# Fitting a nanobody to Radiobacillus acylphosphatase

The target, an acylphosphatase from Radiobacillus: MISQHIVVHGKVQGVGFRATAQLKAKSYGLNGWVKNTNDGNVEMVVEGPEEDVEAFKSVIMEGLNPFAKVSKLEVIDQLEVSRFDDFQIKY

The starting nanobody: QVQLVESGGGLVQAGGSLRLSCAASGYTKSFNMVGWFRQAPGKEREGVAAMFNFIDLALYADSVKGRFTISRDKGKNTVYLQMDSLKPEDTATYYCAAEGAPKSTPPFGQWGQGTQVTVSS

Backbone model:
């Protein structure tokens, strides 16, 4: 079990990215949250088995939907596991 | 196993309309979204329209907003792309694709064979 705080850069706001990320995270059984940042990026906390977190990060880089364009995914912190029980969109 | 089959392509005059169909066969209840993509010769494949399976949200490329409409047939596994006010720039092979199911599958891991749309001036 790992928990990571990440920032996703690119054309990621206003393109259904948070909604797609929530659906995809739930399909991987991952918990945490996703939020738009004021500087036009998306930040999230993703918690779950390491292999599933890494697979999720890979599909983010390849594009969660055809209208989002990810230029960079940045792991800004490795967190202590908080035992989230869902994956929520924060506003 | 899921198979996607596109149909409805063809030759049309500029300003005309076409409706593309994407019929899905097999077990499809797990799709998160279905989308239409296109690729012109010498260009990268681009997303045209997509809709989510579980929420009321449709997405469109800026180049087709107001002209194209994605929809689905209730009770059937068929997704449509209504293309109105067609322009020569819309000429491409159009693909239907679906995203969902296995964790390690890339986004939109299920694709059709494509249908050609040609818009003459």
């Amino acid at each position: 079990m790992i928990s990571q705080h990440i920032v996703v850069h690119g054309k990621v706001q206003g393109v259904g990215f948070r909604a797609t990320a929530q659906l995809k995270a739930k399909s991987y059984g991952l918990n945490g949250w996703v939020k738009n940042t004021n500087d036009g990026n998306v930040e999230m906390v993703v918690e779950g088995p390491e292999e599933d977190v890494e697979a999720f990060k890979s599909v983010i880089m390849e594009g969660l939907n055809p209208f989002a364009k990810v230029s960079k995914l940045e792991v800004i912190d490795q967190l202590e596991v908080s035992r989230f029980d869902d994956f929520q969109i924060k506003y | 196993q899921v198979q996607l089959v596109e149909s409805g392509g063809g030759l049309v005059q500029a300003g005309g309309s076409l409706r593309l169909s994407c019929a899905a066969s097999g077990y499809t209840k797990s799709f998160n979204m279905v989308g239409w993509f296109r690729q012109a010769p010498g260009k990268e494949r681009e997303g045209v329209a997509a809709m989510f399976n579980f929420i009321d949200l449709a997405l469109y490329a800026d180049s087709v907003k107001g002209r194209f409409t994605i929809s689905r047939d209730k009770g059937k596994n068929t997704v449509y792309l209504q293309m109105d006010s067609l322009k020569p720039e819309d000429t491409a092979t159009y693909y239907c694709a679906a995203e969902g199911a296995p964790k390690s599958t890339p986004p939109f891991g299920q694709w059709g064979q494509g249908t050609q749309v040609t818009v003459s001036s």

The target's site includes a helix bearing Ala19, Thr20, Leu23, Lys24 and Tyr28, and loops at Gly14 to Gly16 and Gly63 to Phe67. Numbering is sequential along each chain, not by an antibody scheme.

All structures here, and all verdicts on binding, are computed rather than measured. Each candidate is made from and compared with the incumbent, the best design so far. The starting nanobody cannot be placed reliably on the target.

## The binder's loops and the target's helix

What happens when CDR2 loses a ring through Phe54Ala? Predicted binding is stronger, and this candidate becomes the incumbent. The binder now settles into a position where Ala54 just grazes the target's Leu23. Since alanine offers so little, the gain may come from removing an obstruction.

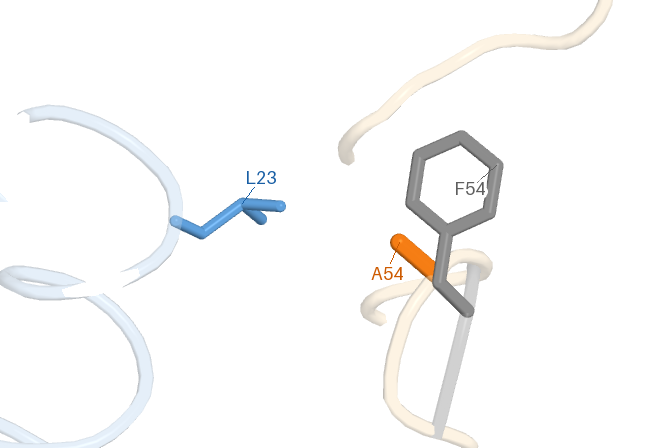
Phe54Ala beside the target's Leu23, with the old side chain gray, the new one orange and target residues blue. In every panel, a dashed line is a polar contact in that particular model; the description keeps to bonds found in a majority of the models.

How do Phe52Tyr in CDR2 and Pro107Ser in CDR3 fare together? They outperform the incumbent in silico and are kept. Tyr52 still rests against the target's Thr20 and Leu23, though no longer Asn65. Ser107 exchanges proline's contact with target Gly63 for a hydrogen bond to target Lys24, while the binder's Glu99 loses its salt bridge to that lysine. Either substitution could account for the gain.

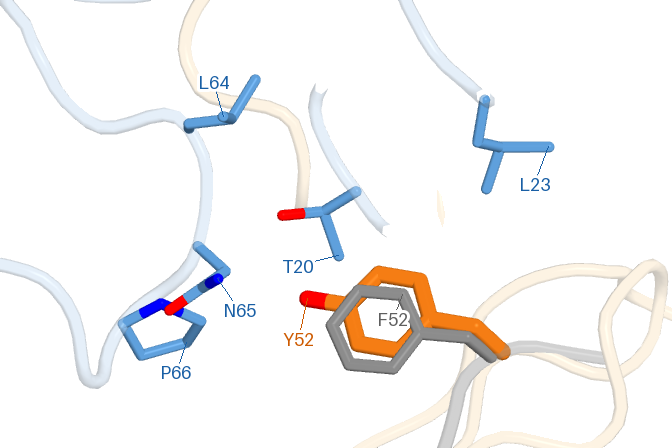
Phe52Tyr with the target's Thr20, Leu23 and Leu64 to Pro66.

What comes of combining Asn32Glu in CDR1 with Glu99Arg and Ala101Ile in CDR3? Computed binding goes down, so the incumbent stays. None of the old residues had a lasting contact. Now Glu32 pairs with the target's Lys24 and Arg99 hydrogen-bonds to the backbone of its Gly63 and Leu64, while Ile101 remains unengaged. Other contacts appear too, but the binder's Ile55, Leu59 and Lys103 let go of target Ala19, Gly16 and Tyr28 respectively, which may outweigh the gains.

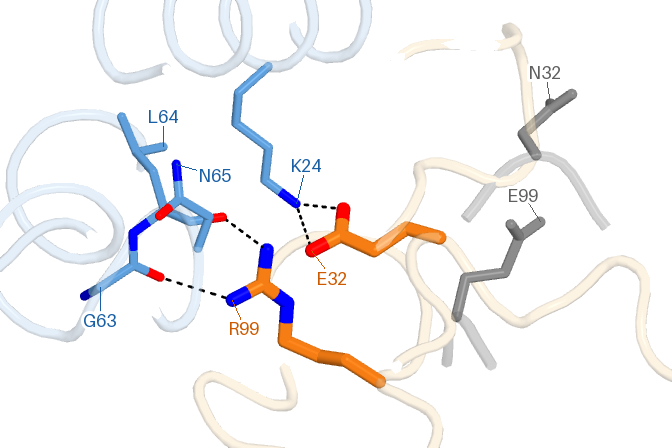
Glu99Arg and Asn32Glu with the target's Lys24 and Gly63 to Asn65.

What about the conservative pair Tyr52Phe and Ile55Leu? It is inferior by the score and is dropped. Residue 52 moves from the target's Thr20 and Leu23 to Ala19, and residue 55 keeps Ala19 but trades Leu23 for Ile89. The binder's Asp62 also loses its salt bridge to target Lys11. Small changes in chemistry seem enough to shift the whole binder.

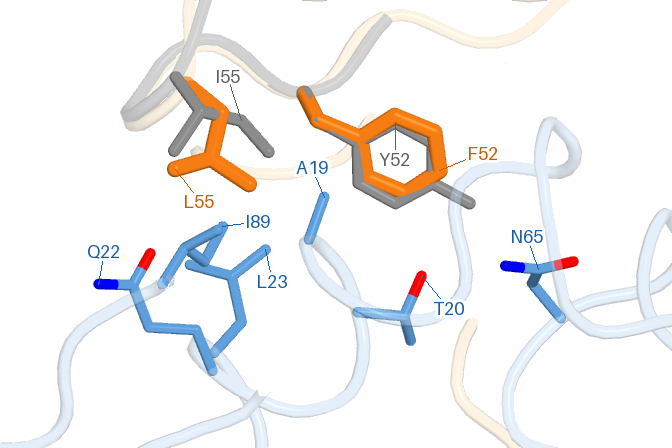
Tyr52Phe and Ile55Leu, with the old binder laid onto the new pose, near the target's Ala19, Thr20, Leu23 and Ile89.

## CDR2, CDR3 and the target's loops

How does the binder take Leu59Ile with Thr105Val? Predicted binding is much weaker, and the incumbent stands. Binder Leu59 had nestled among the target's Gly16, Asn65 and Phe67, and Thr105 had lain against target Val59 and Glu62. The candidate has no dependable placement. Isoleucine branches closer to the backbone and valine lacks threonine's hydroxyl, so either could upset the fit.

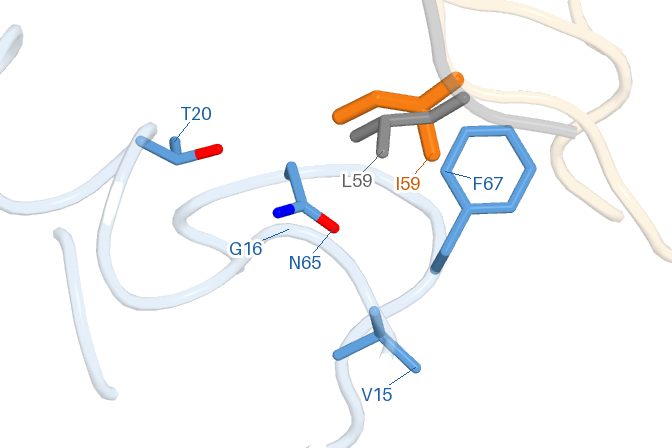
Leu59Ile with the target's Val15, Gly16, Thr20, Asn65 and Phe67.

And Glu99Arg paired with Pro106Ser? This candidate underperforms badly in silico and is discarded. Neither original residue holds the target steadily, yet a credible binding position disappears. The contacts do not explain why.

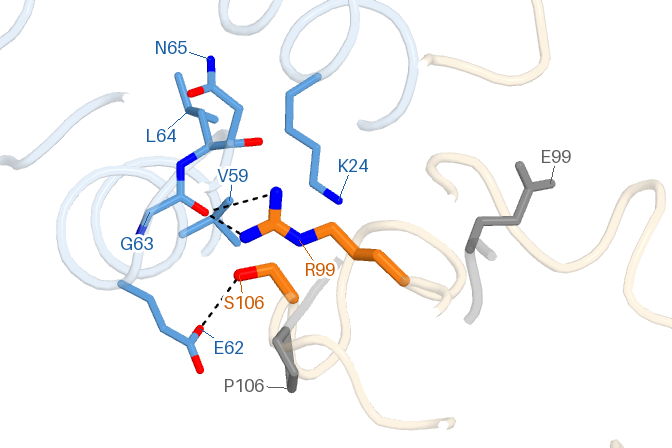
Pro106Ser and Glu99Arg near the target's Lys24, Val59 and Glu62 to Asn65.

Does Val34Thr in CDR1 matter? It is predicted to be harmless but no real help, and is not adopted. Neither side chain engages the target. The binder's Ser107 switches its hydrogen bond from target Lys24 to the backbone of Gly63, apparently an even exchange.

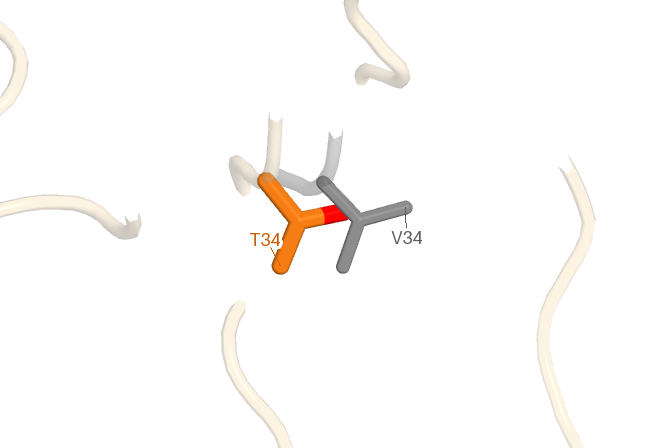
Val34Thr, with no target residue near enough to draw.

What do Pro106Ser and Gly109Tyr do together in CDR3? Computed binding goes up, making this the incumbent. Both positions were previously unengaged; now Ser106 brushes the target's Glu62 and Tyr109 its Pro66. The binder's Glu99 regains its salt bridge to target Lys24, while Lys103, Ser107 and Phe108 lose contacts. With such light new touches, a rearranged loop may explain the gain.

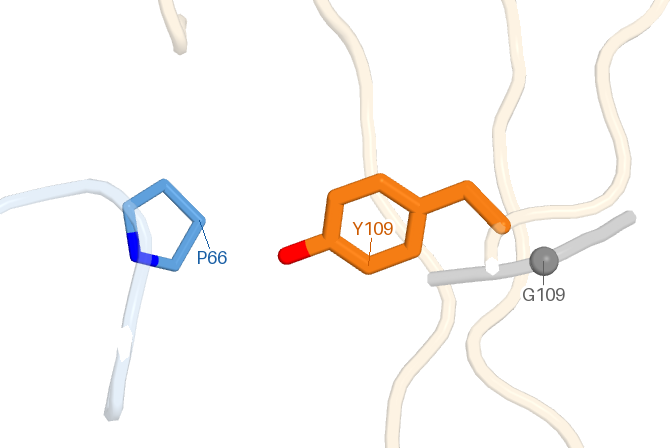
Gly109Tyr beside the target's Pro66.

## Around the target's Lys24 and Tyr28

What does Asn32Glu achieve alone? Predicted binding is about the same, and the incumbent remains. Asparagine only skimmed the target's Leu23 and Lys24, whereas glutamate lies against the leucine and forms a salt bridge with the lysine. Burying a charge costs hydration, and the binder's Glu99 already pairs with Lys24, so another partner may add little.

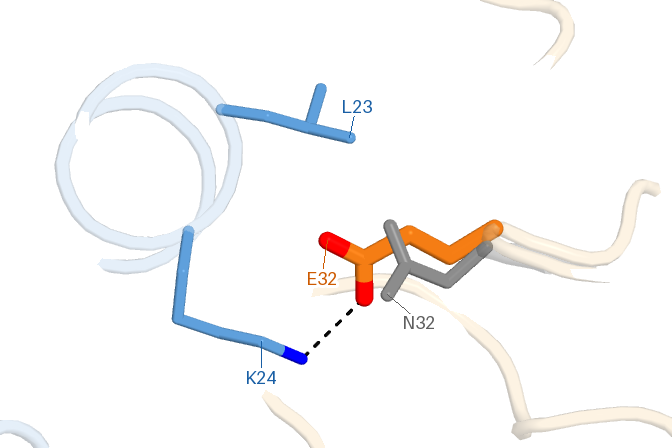
Asn32Glu with the target's Leu23 and Lys24.

Is the answer different for Asn32Glu plus Ala101Ile? The candidate again draws level by the score and is set aside. Glu32 makes the same contacts, and Ile101, like alanine, finds no steady partner. The extra bulk appears tolerated but unused.

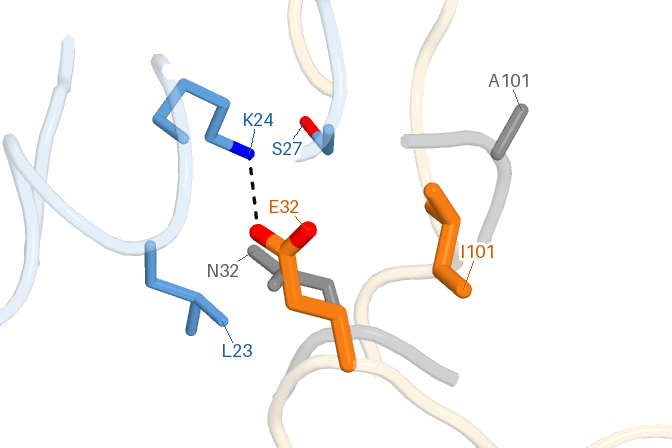
Asn32Glu and Ala101Ile near the target's Leu23, Lys24 and Ser27.

Where do Tyr52Gln, Pro102Glu and Ser104Val lead? They are predicted to be very harmful, and none is kept. The binder's Tyr52 had covered target Thr20 and Leu23, while the backbones of Pro102 and Ser104 had hydrogen-bonded to target Lys24 and Tyr28. No reliable arrangement survives. Losing the ring or reshaping CDR3 could each be responsible.

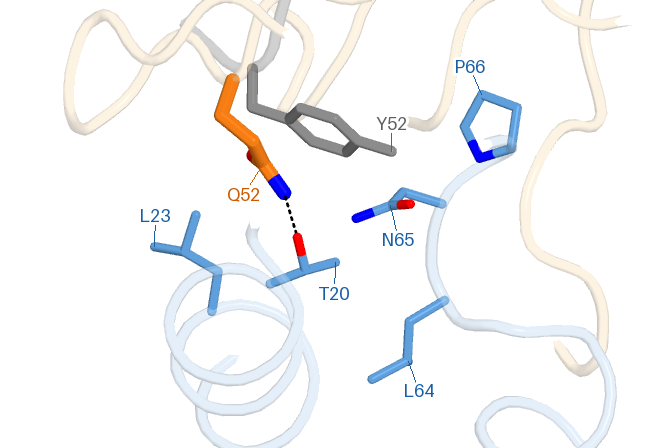
Tyr52Gln with the target's Thr20, Leu23 and Leu64 to Pro66.

How about Ala50Tyr in CDR2 with Ser104Glu? Computed binding falls sharply, leaving the incumbent in place. Ala50 had sat against the target's Phe67, and Ser104 had made its backbone bond to target Tyr28; now the binder's position is uncertain. A tyrosine may not fit where a methyl group did, though the glutamate could also be at fault.

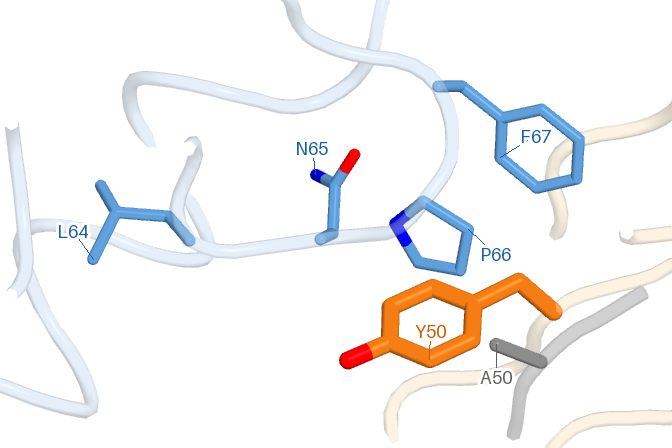
Ala50Tyr with the target's Leu64 to Phe67.

## Across the three binding loops

What follows from trimming CDR3 with Phe108Ala? The candidate is superior by the score and takes over as incumbent. Neither residue holds a lasting contact with the target, so the contacts leave this gain unexplained.

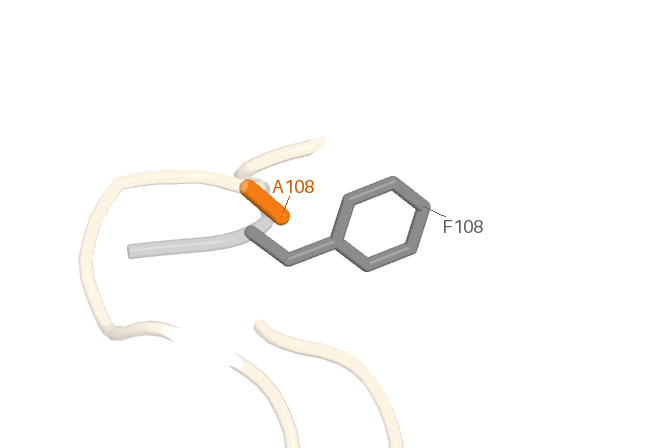
Phe108Ala, with no target residue within drawing range.

How do Phe31Ile, Asn32Glu and Glu99Arg perform on this background? Predicted binding is stronger, and all are carried forward. Residue 31 stays off the target. Glu32 turns asparagine's glancing touches into contact with target Leu23 and a salt bridge to Lys24. Arg99 gives up glutamate's bridge and brings a like charge near that lysine, but hydrogen-bonds to the backbone of target Gly63 and Leu64. Glu32 may offset the repulsion. Still, the same pair appeared in an earlier losing candidate, so the surrounding sequence, perhaps including Ile31, seems to matter.

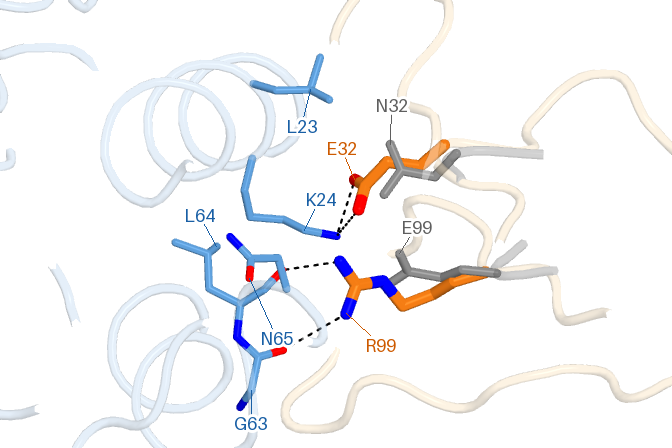
Glu99Arg and Asn32Glu with the target's Leu23, Lys24 and Gly63 to Asn65.

What is the effect of Leu59Lys, Pro102Glu and Ser104Leu? The candidate is far inferior by the score and is rejected. Leu59 had fitted among the target's Gly16, Asn65 and Phe67, while Pro102 had grazed target Tyr28 and Ser104's backbone had bonded to it. The model can no longer seat the binder with confidence. Lysine may suit leucine's niche poorly, but the CDR3 substitutions cannot be cleared.

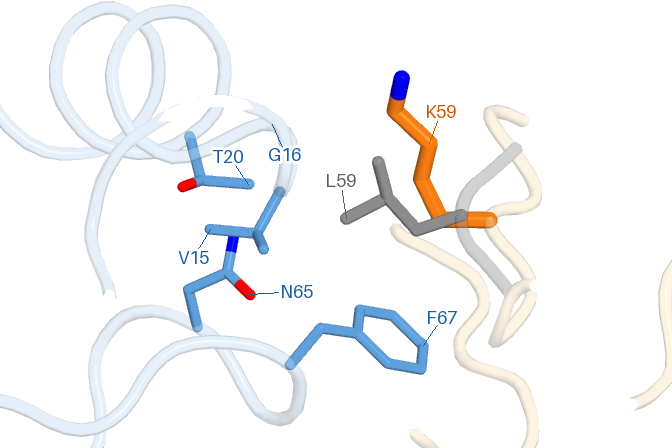
Leu59Lys with the target's Val15, Gly16, Thr20, Asn65 and Phe67.

What does Tyr52Thr do by itself? It underperforms by a wide margin in silico, so the incumbent holds. Threonine keeps the target's Leu23 but loses Thr20. The binder's Glu32, Ile55 and Leu59 also slip off target Leu23, Ala19 and Gly16 respectively, although Met33 gains target Asn65. The large ring seems to steady its neighbors' contacts as well as its own.

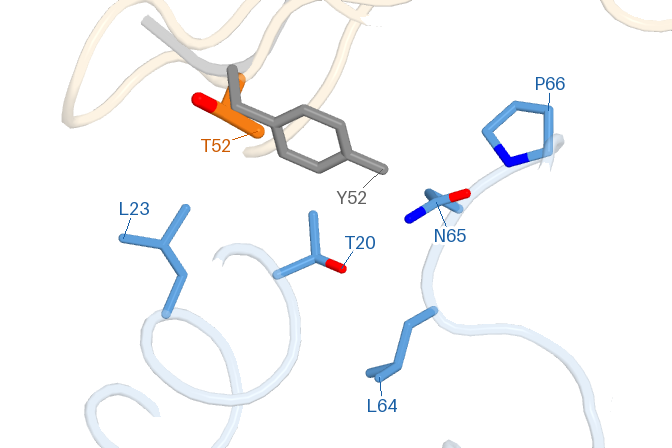
Tyr52Thr with the target's Thr20, Leu23 and Leu64 to Pro66.

## The whole interface

The best design overall carries Phe31Ile, Asn32Glu, Phe52Tyr, Phe54Ala, Glu99Arg, Pro106Ser, Pro107Ser, Phe108Ala and Gly109Tyr. It far outperforms the start in silico, with a confidently predicted interface.

Its sequence: QVQLVESGGGLVQAGGSLRLSCAASGYTKSIEMVGWFRQAPGKEREGVAAMYNAIDLALYADSVKGRFTISRDKGKNTVYLQMDSLKPEDTATYYCAARGAPKSTSSAYQWGQGTQVTVSS

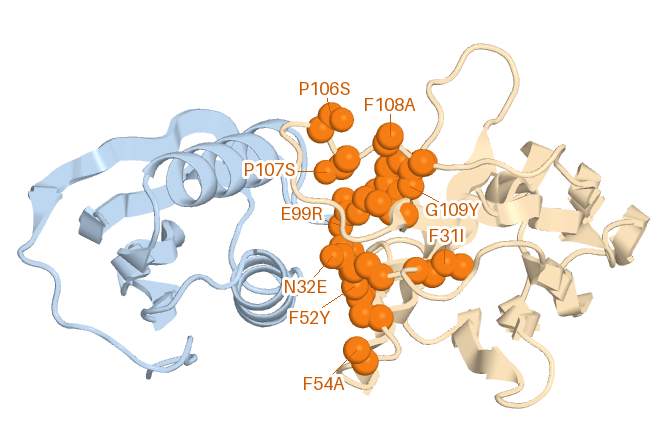
The final complex, with the target pale blue, the binder pale orange and side chains that differ from the start as orange spheres.

The predictions favor a largely nonpolar core. The binder's Tyr52 and Ile55 cover target Ala19, Thr20 and Leu23; Leu59 fits among target Gly16, Asn65 and Phe67; and Phe37, Ala50 and Ala61 meet target Pro66 or Phe67. Single substitutions support tyrosine over threonine at binder position 52, and alanine over phenylalanine at 54 and 108.

Around that core, the favored design matches polar groups. Its acidic Glu32 and Asp62 pair with target Lys24 and Lys11, and Arg99 reaches the backbone of target Gly63 and Leu64. Its Lys103 pairs with target Asp52 and joins Ser104 in holding target Tyr28.

The predictions argue against shrinking the binder's Tyr52 and, less firmly because these substitutions came in groups, against replacing its Leu59, Pro102 or Ser104 or enlarging Ala50. An added salt bridge alone brings no computed gain here, so the safer course is to add polar contacts while keeping the nonpolar core seated.